User: The target is a DUF222 domain-containing protein from Dyella jiangningensis.

Target sequence: MNETLYPATDALDLARSLLAIATEACDAGTMSEELADSLRLAAEGLAADLAEWRSQQADTLSARANMAINWALIDLDAVAQFSKLMACTHLTDPCAVRLLTIIKHTTDRAAQSLVTSGVRIALVSAVHDGHLAGNMP

Starting nanobody, numbered sequentially along the chain: QVQLVESGGGLVQAGGSLRLSCAASGSTSDILVVGWYRQAPGKERELVAAIIIISGRAYYADSVKGRFTISRDNAKNTVYLQMNSLKPEDTAVYYCAANVVGRTGAYWGQGTQVTVSS

Here is the predicted structure of the unmutated complex.
Amino acid sequence: MNETLYPATDALDLARSLLAIATEACDAGTMSEELADSLRLAAEGLAADLAEWRSQQADTLSARANMAINWALIDLDAVAQFSKLMACTHLTDPCAVRLLTIIKHTTDRAAQSLVTSGVRIALVSAVHDGHLAGNMP
Amino acid sequence: QVQLVESGGGLVQAGGSLRLSCAASGSTSDILVVGWYRQAPGKERELVAAIIIISGRAYYADSVKGRFTISRDNAKNTVYLQMNSLKPEDTAVYYCAANVVGRTGAYWGQGTQVTVSS
Repeated sequence: MNETLYPATDALDLARSLLAIATEACDAGTMSEELADSLRLAAEGLAADLAEWRSQQADTLSARANMAINWALIDLDAVAQFSKLMACTHLTDPCAVRLLTIIKHTTDRAAQSLVTSGVRIALVSAVHDGHLAGNMP
Repeated sequence: QVQLVESGGGLVQAGGSLRLSCAASGSTSDILVVGWYRQAPGKERELVAAIIIISGRAYYADSVKGRFTISRDNAKNTVYLQMNSLKPEDTAVYYCAANVVGRTGAYWGQGTQVTVSS
């Protein structure tokens, strides 16, 4: 059995990575269909992982933490839907710029909600790695 | 300006494994996301897996989840797709694509053929 264990990814760190991507696209005024597809998949994945993580916490989370996580989940779903719209729709330049701004702000708000939760959310994924390739003899 | 070269494709029997490589050169520090796409004859190109370069977090289409693994070697500027438990339905030309800082679209490799025989 291959027991390559990858480090857990902090949910906030991942949300901030998505924010960095959205920020670069917003600053550039454009997002390719391919990048929009990738951002949609990443937002969907983060939301799913976050929801699963919370379901495993039973009654260990305060009401405030649960509420903040709920808001992050809502915003991540919105990021996925807006990214899908970016990928699937031929928007005029002013509409595309507005949607990019919305994606950036919504991703930022999701990250802030994770900060507000006050908990460290360590997500484990067997398929997550920047460490598997090339450095593993 | 980024150039991508795929390698590692070939013919393999169902249940077998292949590892695809996507070597990046040029302005690689600007790369935000690398994705693997595939296109079977008569079908639309589909995103199979993506990796966010800053975090290293990987994402997968449902059809390959648990069988394929995307990864990155930072020292070699190379992204890999490890494909296990291959099925005839995985037969396609596989492309890597890199999305970079700026307004340009993705940079694409030339593609590598993967053929899975029953």

All structures and binding outcomes here come from computation, not measurement.

Round 1 changes the nanobody's V to M at position 33 and I to F at position 52. What happens?

Advisor: The pair underperforms the starting design in silico. Both mutations enlarge hydrophobic side chains, in CDR1 and CDR2 respectively, but neither design docks reliably, so contacts cannot explain the drop.

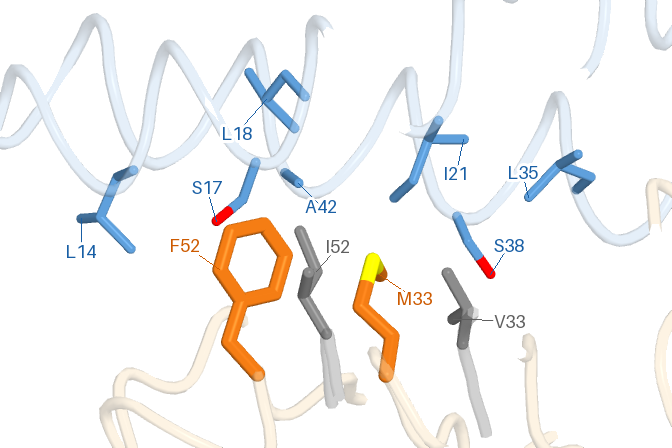
V to M at 33 and I to F at 52 near target L18, I21 and L35, with old side chains gray, new ones orange and target residues blue. Dashes in these pictures mark polar contacts in a single prediction; the text follows the consensus of the predictions, so the two can differ.

User: Round 2 tries R to K at position 57 and A to R at position 106.

Advisor: Predicted binding is weaker than the start's. CDR2 keeps a positive charge and CDR3 gains one, but the nanobody's placement stays uncertain.

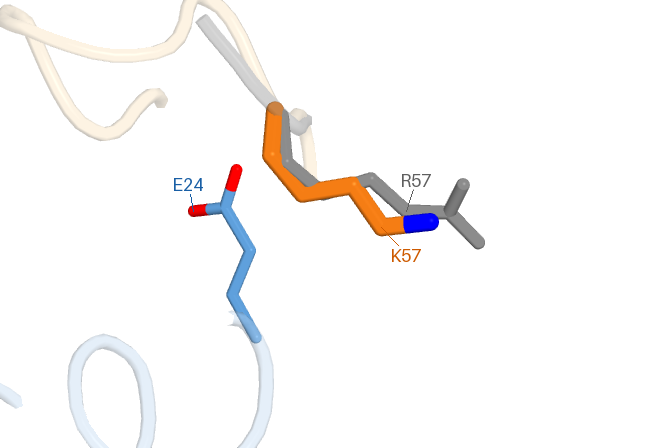
R to K at 57 with target E24, the old binder overlaid on the new pose.

User: What about Y to W at position 59 and G to I at position 102?

Advisor: This ranks lower than the start. It adds bulk to CDR2 and replaces a flexible CDR3 glycine, with no dependable interface to interpret.

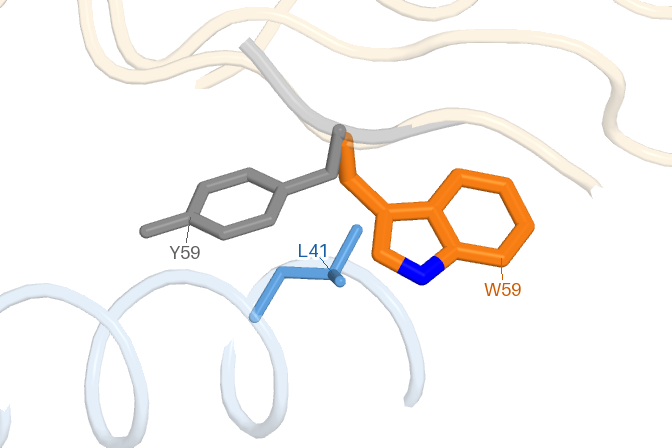
Y to W at 59 with target L41, the old binder overlaid on the new pose.

User: And I to A at position 52 with N to K at position 99?

Advisor: These are expected to hurt. Trimming CDR2 and adding a long, charged side chain to CDR3 leaves the docking unresolved. The start remains the current lead.

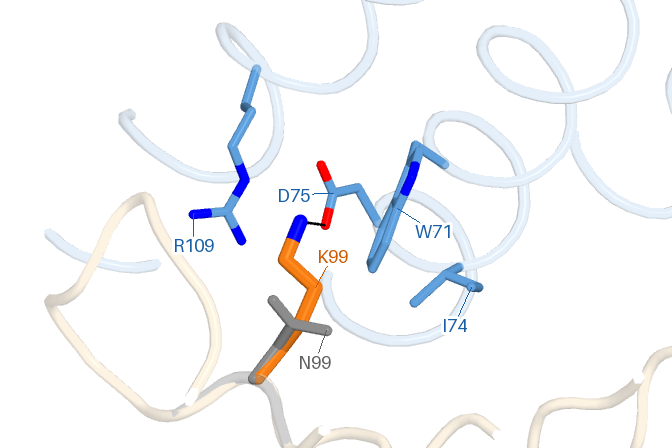
N to K at 99 with target W71, I74, D75 and R109, the old binder overlaid on the new pose.

User: Round 5 makes V to L at position 101 and T to D at position 104.

Advisor: This outperforms the start in silico and becomes the current lead. A credible pose appears, with CDR3's L101 resting against target E24 and D104 grazing target T30 and S32. Aspartate may suit that polar loop, though this round cannot separate the two mutations.

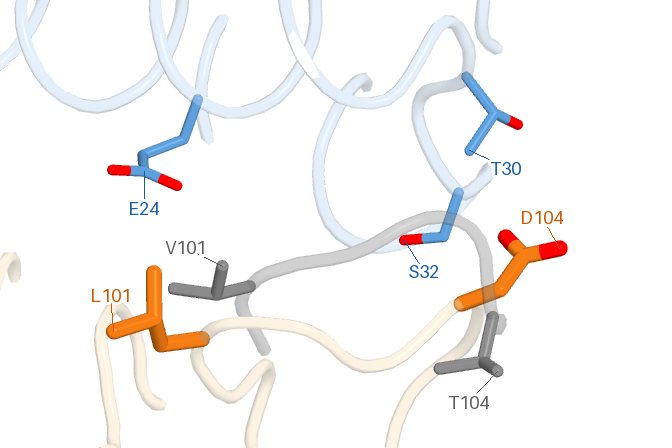
V to L at 101 and T to D at 104, with target E24, T30 and S32.

User: What about T to V at position 28 and D to T at position 104?

Advisor: They are predicted to diminish binding relative to the current lead. CDR1 position 28 makes no consistent target contact either way. The pose moves, and T104 lies against target T30 and forms a backbone-to-backbone hydrogen bond with target S32, so closer contact does not account for the decline.

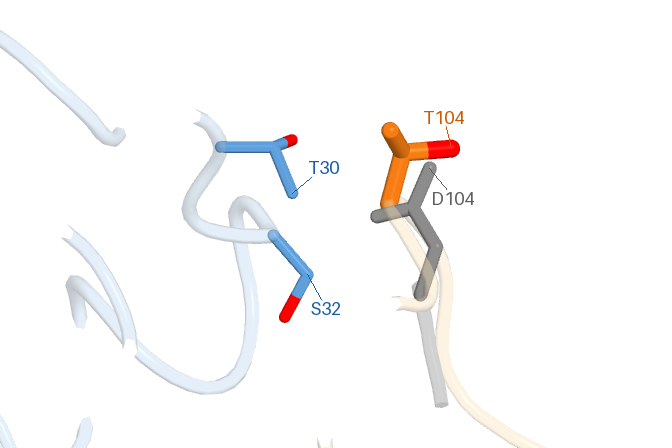
D to T at 104, with target T30 and S32.

User: Round 7 is a single mutation, S to T at position 55.

Advisor: Predicted binding is much weaker. CDR2's S55 only brushes target S17, yet with threonine the pose becomes unreliable. The extra methyl may crowd this spot or disturb the loop's shape.

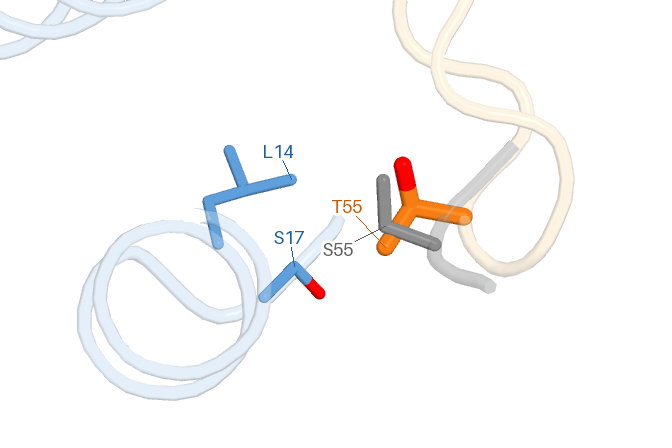
S to T at 55, with target L14 and S17.

User: How do V to I at position 33 and G to S at position 56 fare?

Advisor: They rank far lower, with no trustworthy pose. In the current lead, V33 sits against target L35, while G56 has no lasting target contact. Isoleucine could overfill the space, or CDR2 could need glycine's flexibility.

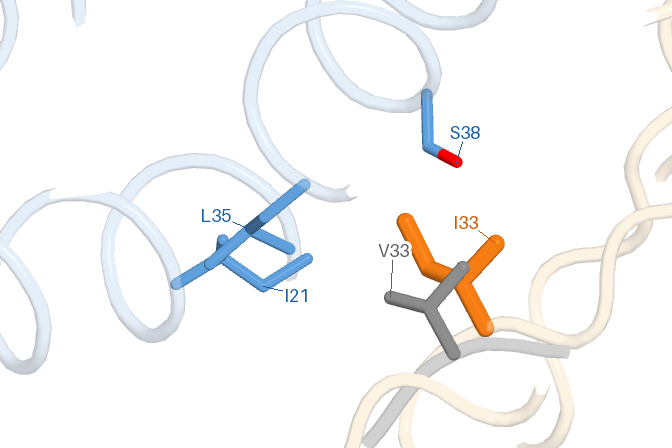
V to I at 33, with target I21, L35 and S38.

User: Round 9 pairs R to L at position 57 with D to Q at position 104.

Advisor: The pair is expected to hurt greatly, and the docking becomes uncertain. Before, R57 contacts target L14 and forms a salt bridge with target D49, while D104 skims the target's loop. Both charges vanish together, so neither mutation can be singled out.

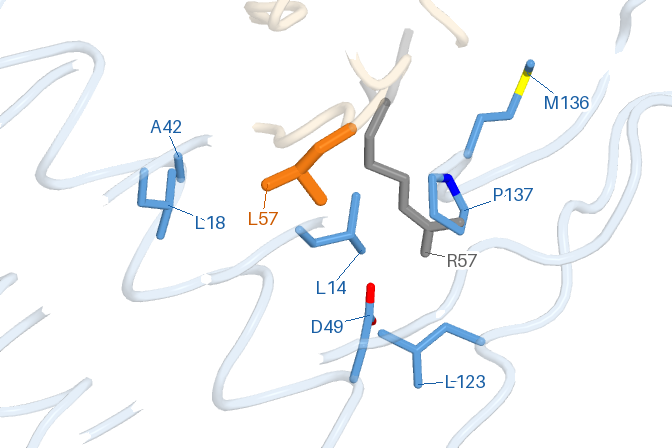
R to L at 57, with target L14, L18, A42 and D49.

User: What about R to H at position 57 and G to S at position 105?

Advisor: These are predicted to boost binding greatly, giving a new current lead. H57 touches target T9 and L14 without the salt bridge, so that bridge appears dispensable. S105 lightly meets target S32 and E34, where glycine reached only S32.

The nanobody also repositions. Framework Y37 gains a hydrogen bond to target D37, framework L47 meets target S38, and A106's backbone hydrogen-bonds to target E34, while Y59 leaves target G45. The benefit may come from this broader fit, with credit belonging to the pair.

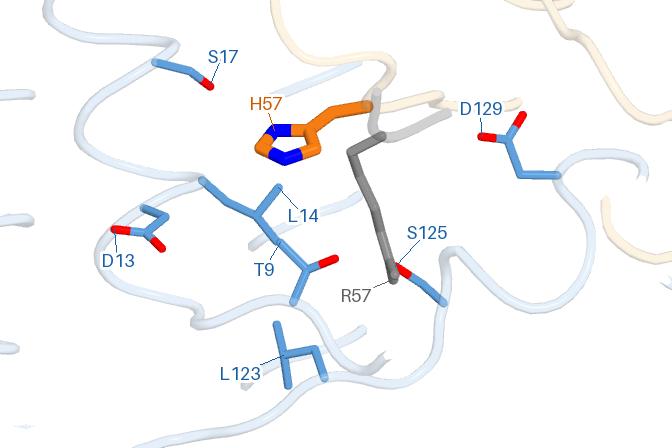
R to H at 57, with target T9, D13, L14 and S17.

User: Round 11 changes N to D at position 99.

Advisor: It underperforms badly in silico and loses the reliable pose. CDR3's N99 lies against target E34 and L35, hydrogen-bonding to target S32 and the L35 backbone. Aspartate is similar in size but lacks the amide's hydrogen-bond donor, and its charge probably repels E34.

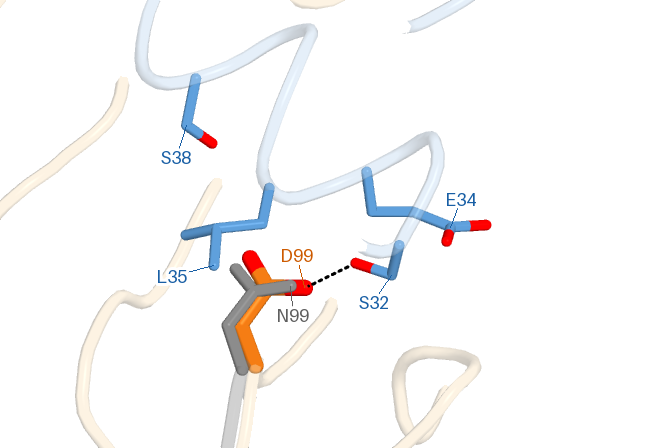
N to D at 99, with target S32, E34, L35 and S38.

User: And L to V at position 101?

Advisor: This ranks higher and becomes the current lead. Both residues rest against target E24, so the contacts offer no clear reason, though the shorter valine may fit more easily. Its return hints that D104 was the useful mutation in round 5.

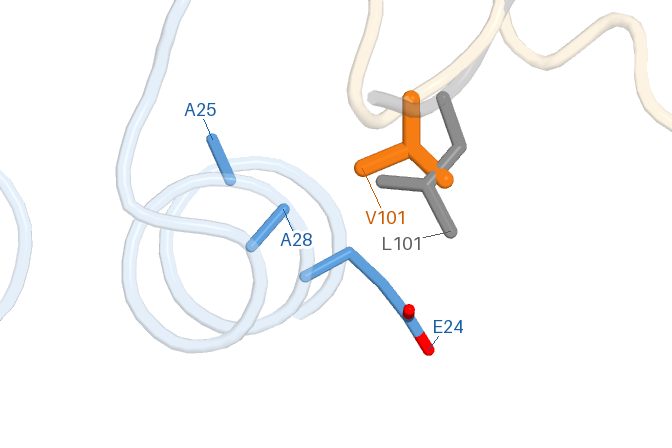
L to V at 101, with target E24, A25 and A28.

User: Round 13 makes Y to F at position 59 and N to S at position 99.

Advisor: Predicted binding is stronger, and both carry forward into the current lead. Y59 contacts target L41 and A42, while F59 also reaches target L14 and L18, a hydrophobic patch that plausibly prefers a ring without a hydroxyl. S99 stays against target L35 but gives up the backbone hydrogen bond and the E34 contact. H57 now touches target D13 and hydrogen-bonds to target S17. Neither mutation is tested alone.

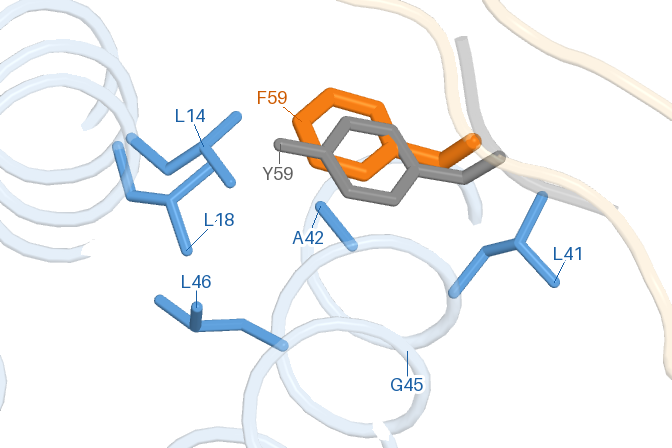
Y to F at 59, with target L14, L18, L41 and A42.

User: What about S to R at position 99 and D to S at position 104?

Advisor: They are predicted to diminish binding sharply, leaving no convincing pose. Arginine may be too large for S99's place beside target L35. Serine also removes the charge of D104, which sits at the edge of target T30, S32 and E33, so either could be responsible.

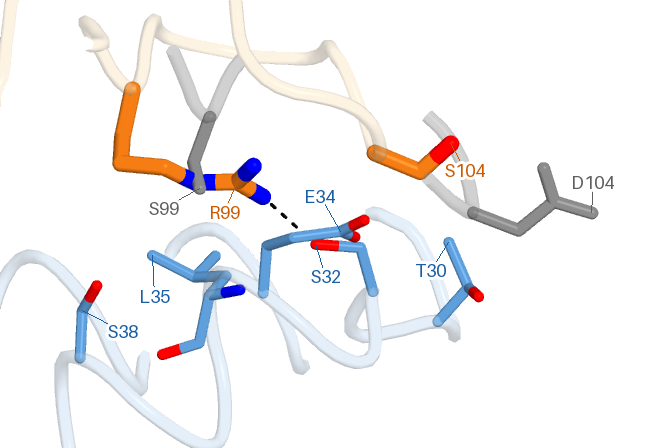
S to R at 99 and D to S at 104, with target T30, S32, E34 and L35.

User: Round 15 tries F to L at position 59 and S to Y at position 105.

Advisor: Predicted binding is about the same, so the current lead stands. L59 keeps target L41 and A42 but loses L14 and L18. Y105, like serine, only skims target S32 and E34. The pose slides, and I52 leaves target S17. New contacts may compensate, as the nanobody's Y60 and F68 backbone engage target Y6, and S99 hydrogen-bonds to target L35's backbone.

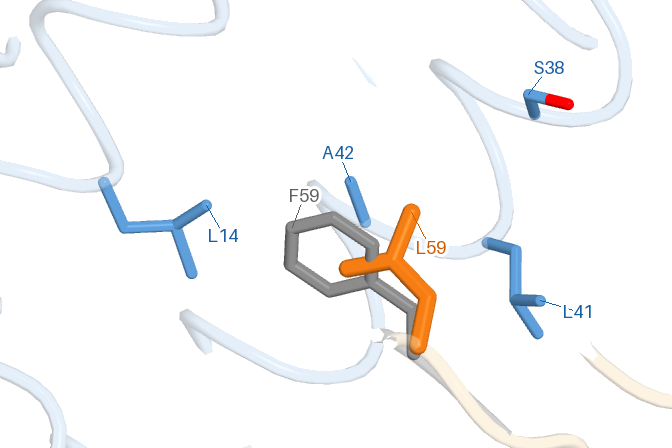
F to L at 59 with target L14, L41 and A42, the old binder overlaid on the new pose.

User: And I to F at position 52 with A to V at position 106?

Advisor: This ranks much lower, with no dependable docking. I52 nestles against target S17 and I21, while A106 lies against target E34 and hydrogen-bonds to it through its backbone. Added bulk at either site may push the surfaces apart.

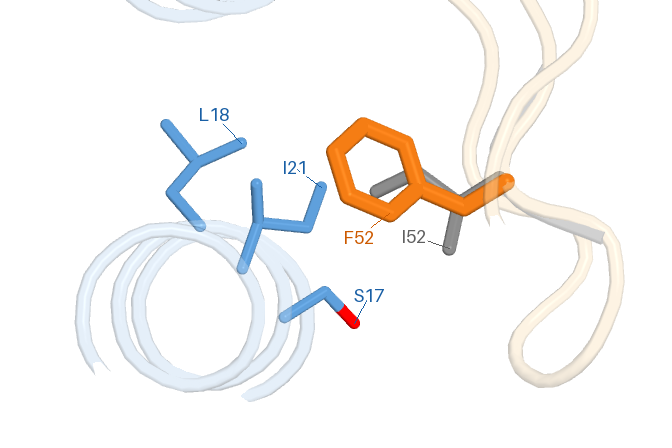
I to F at 52 with target S17, L18 and I21, overlaid on the earlier pose.

User: Round 17 makes A to E at position 50 and S to M at position 99.

Advisor: Predicted binding is far weaker, and the pose is again uncertain. CDR2's A50 just reaches target S38 and L41, where glutamate could bury a charge. Methionine, though hydrophobic, may be too long for S99's spot against target L35.

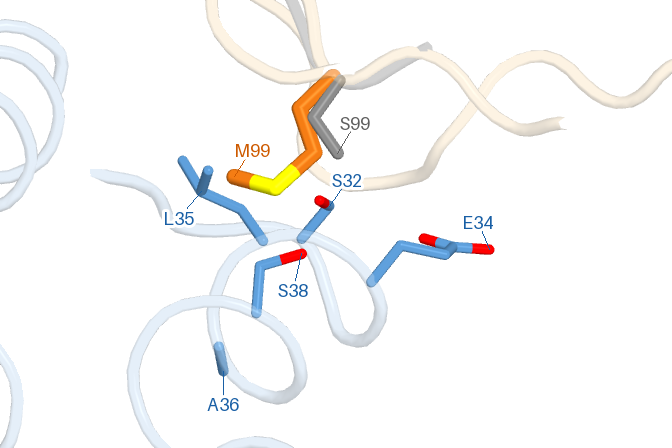
S to M at 99 with target S32, E34, L35 and S38, overlaid on the earlier pose.

User: Which design is best overall, and what does this target want?

Advisor: The round 13 design ranks far higher than the start and has a confidently predicted interface. It differs by carrying H57, F59, S99, D104 and S105.

Its sequence: QVQLVESGGGLVQAGGSLRLSCAASGSTSDILVVGWYRQAPGKERELVAAIIIISGHAFYADSVKGRFTISRDNAKNTVYLQMNSLKPEDTAVYYCAASVVGRDSAYWGQGTQVTVSS

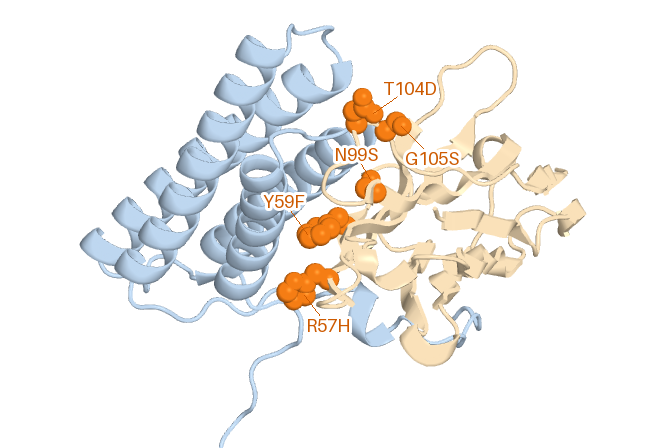
The final complex, with the target pale blue, the nanobody pale orange and side chains that differ from the start as orange spheres.

The predictions favor hydrophobic side chains of moderate size against the target's helices: F59 on target L14, L18, L41 and A42, I52 on target S17 and I21, V33 on target L35, and framework L47 on target D37, S38 and L41. Valine is preferred to leucine at 101, and a small, neutral residue suits 99.

Polar contacts complete the modelled interface. H57 hydrogen-bonds to target S17, Y37 to target D37, and both A106's backbone and framework W108 to target E34. Framework K65 forms a salt bridge with target D49. Aspartate appears worth keeping at 104 despite its light contact, while L59 and Y105 are tolerated together.

The clearest predicted liabilities are aspartate at 99 and threonine at 55. Larger residues at 33, 50, 52, 99 and 106 also look unfavorable, although that evidence comes only from paired mutations.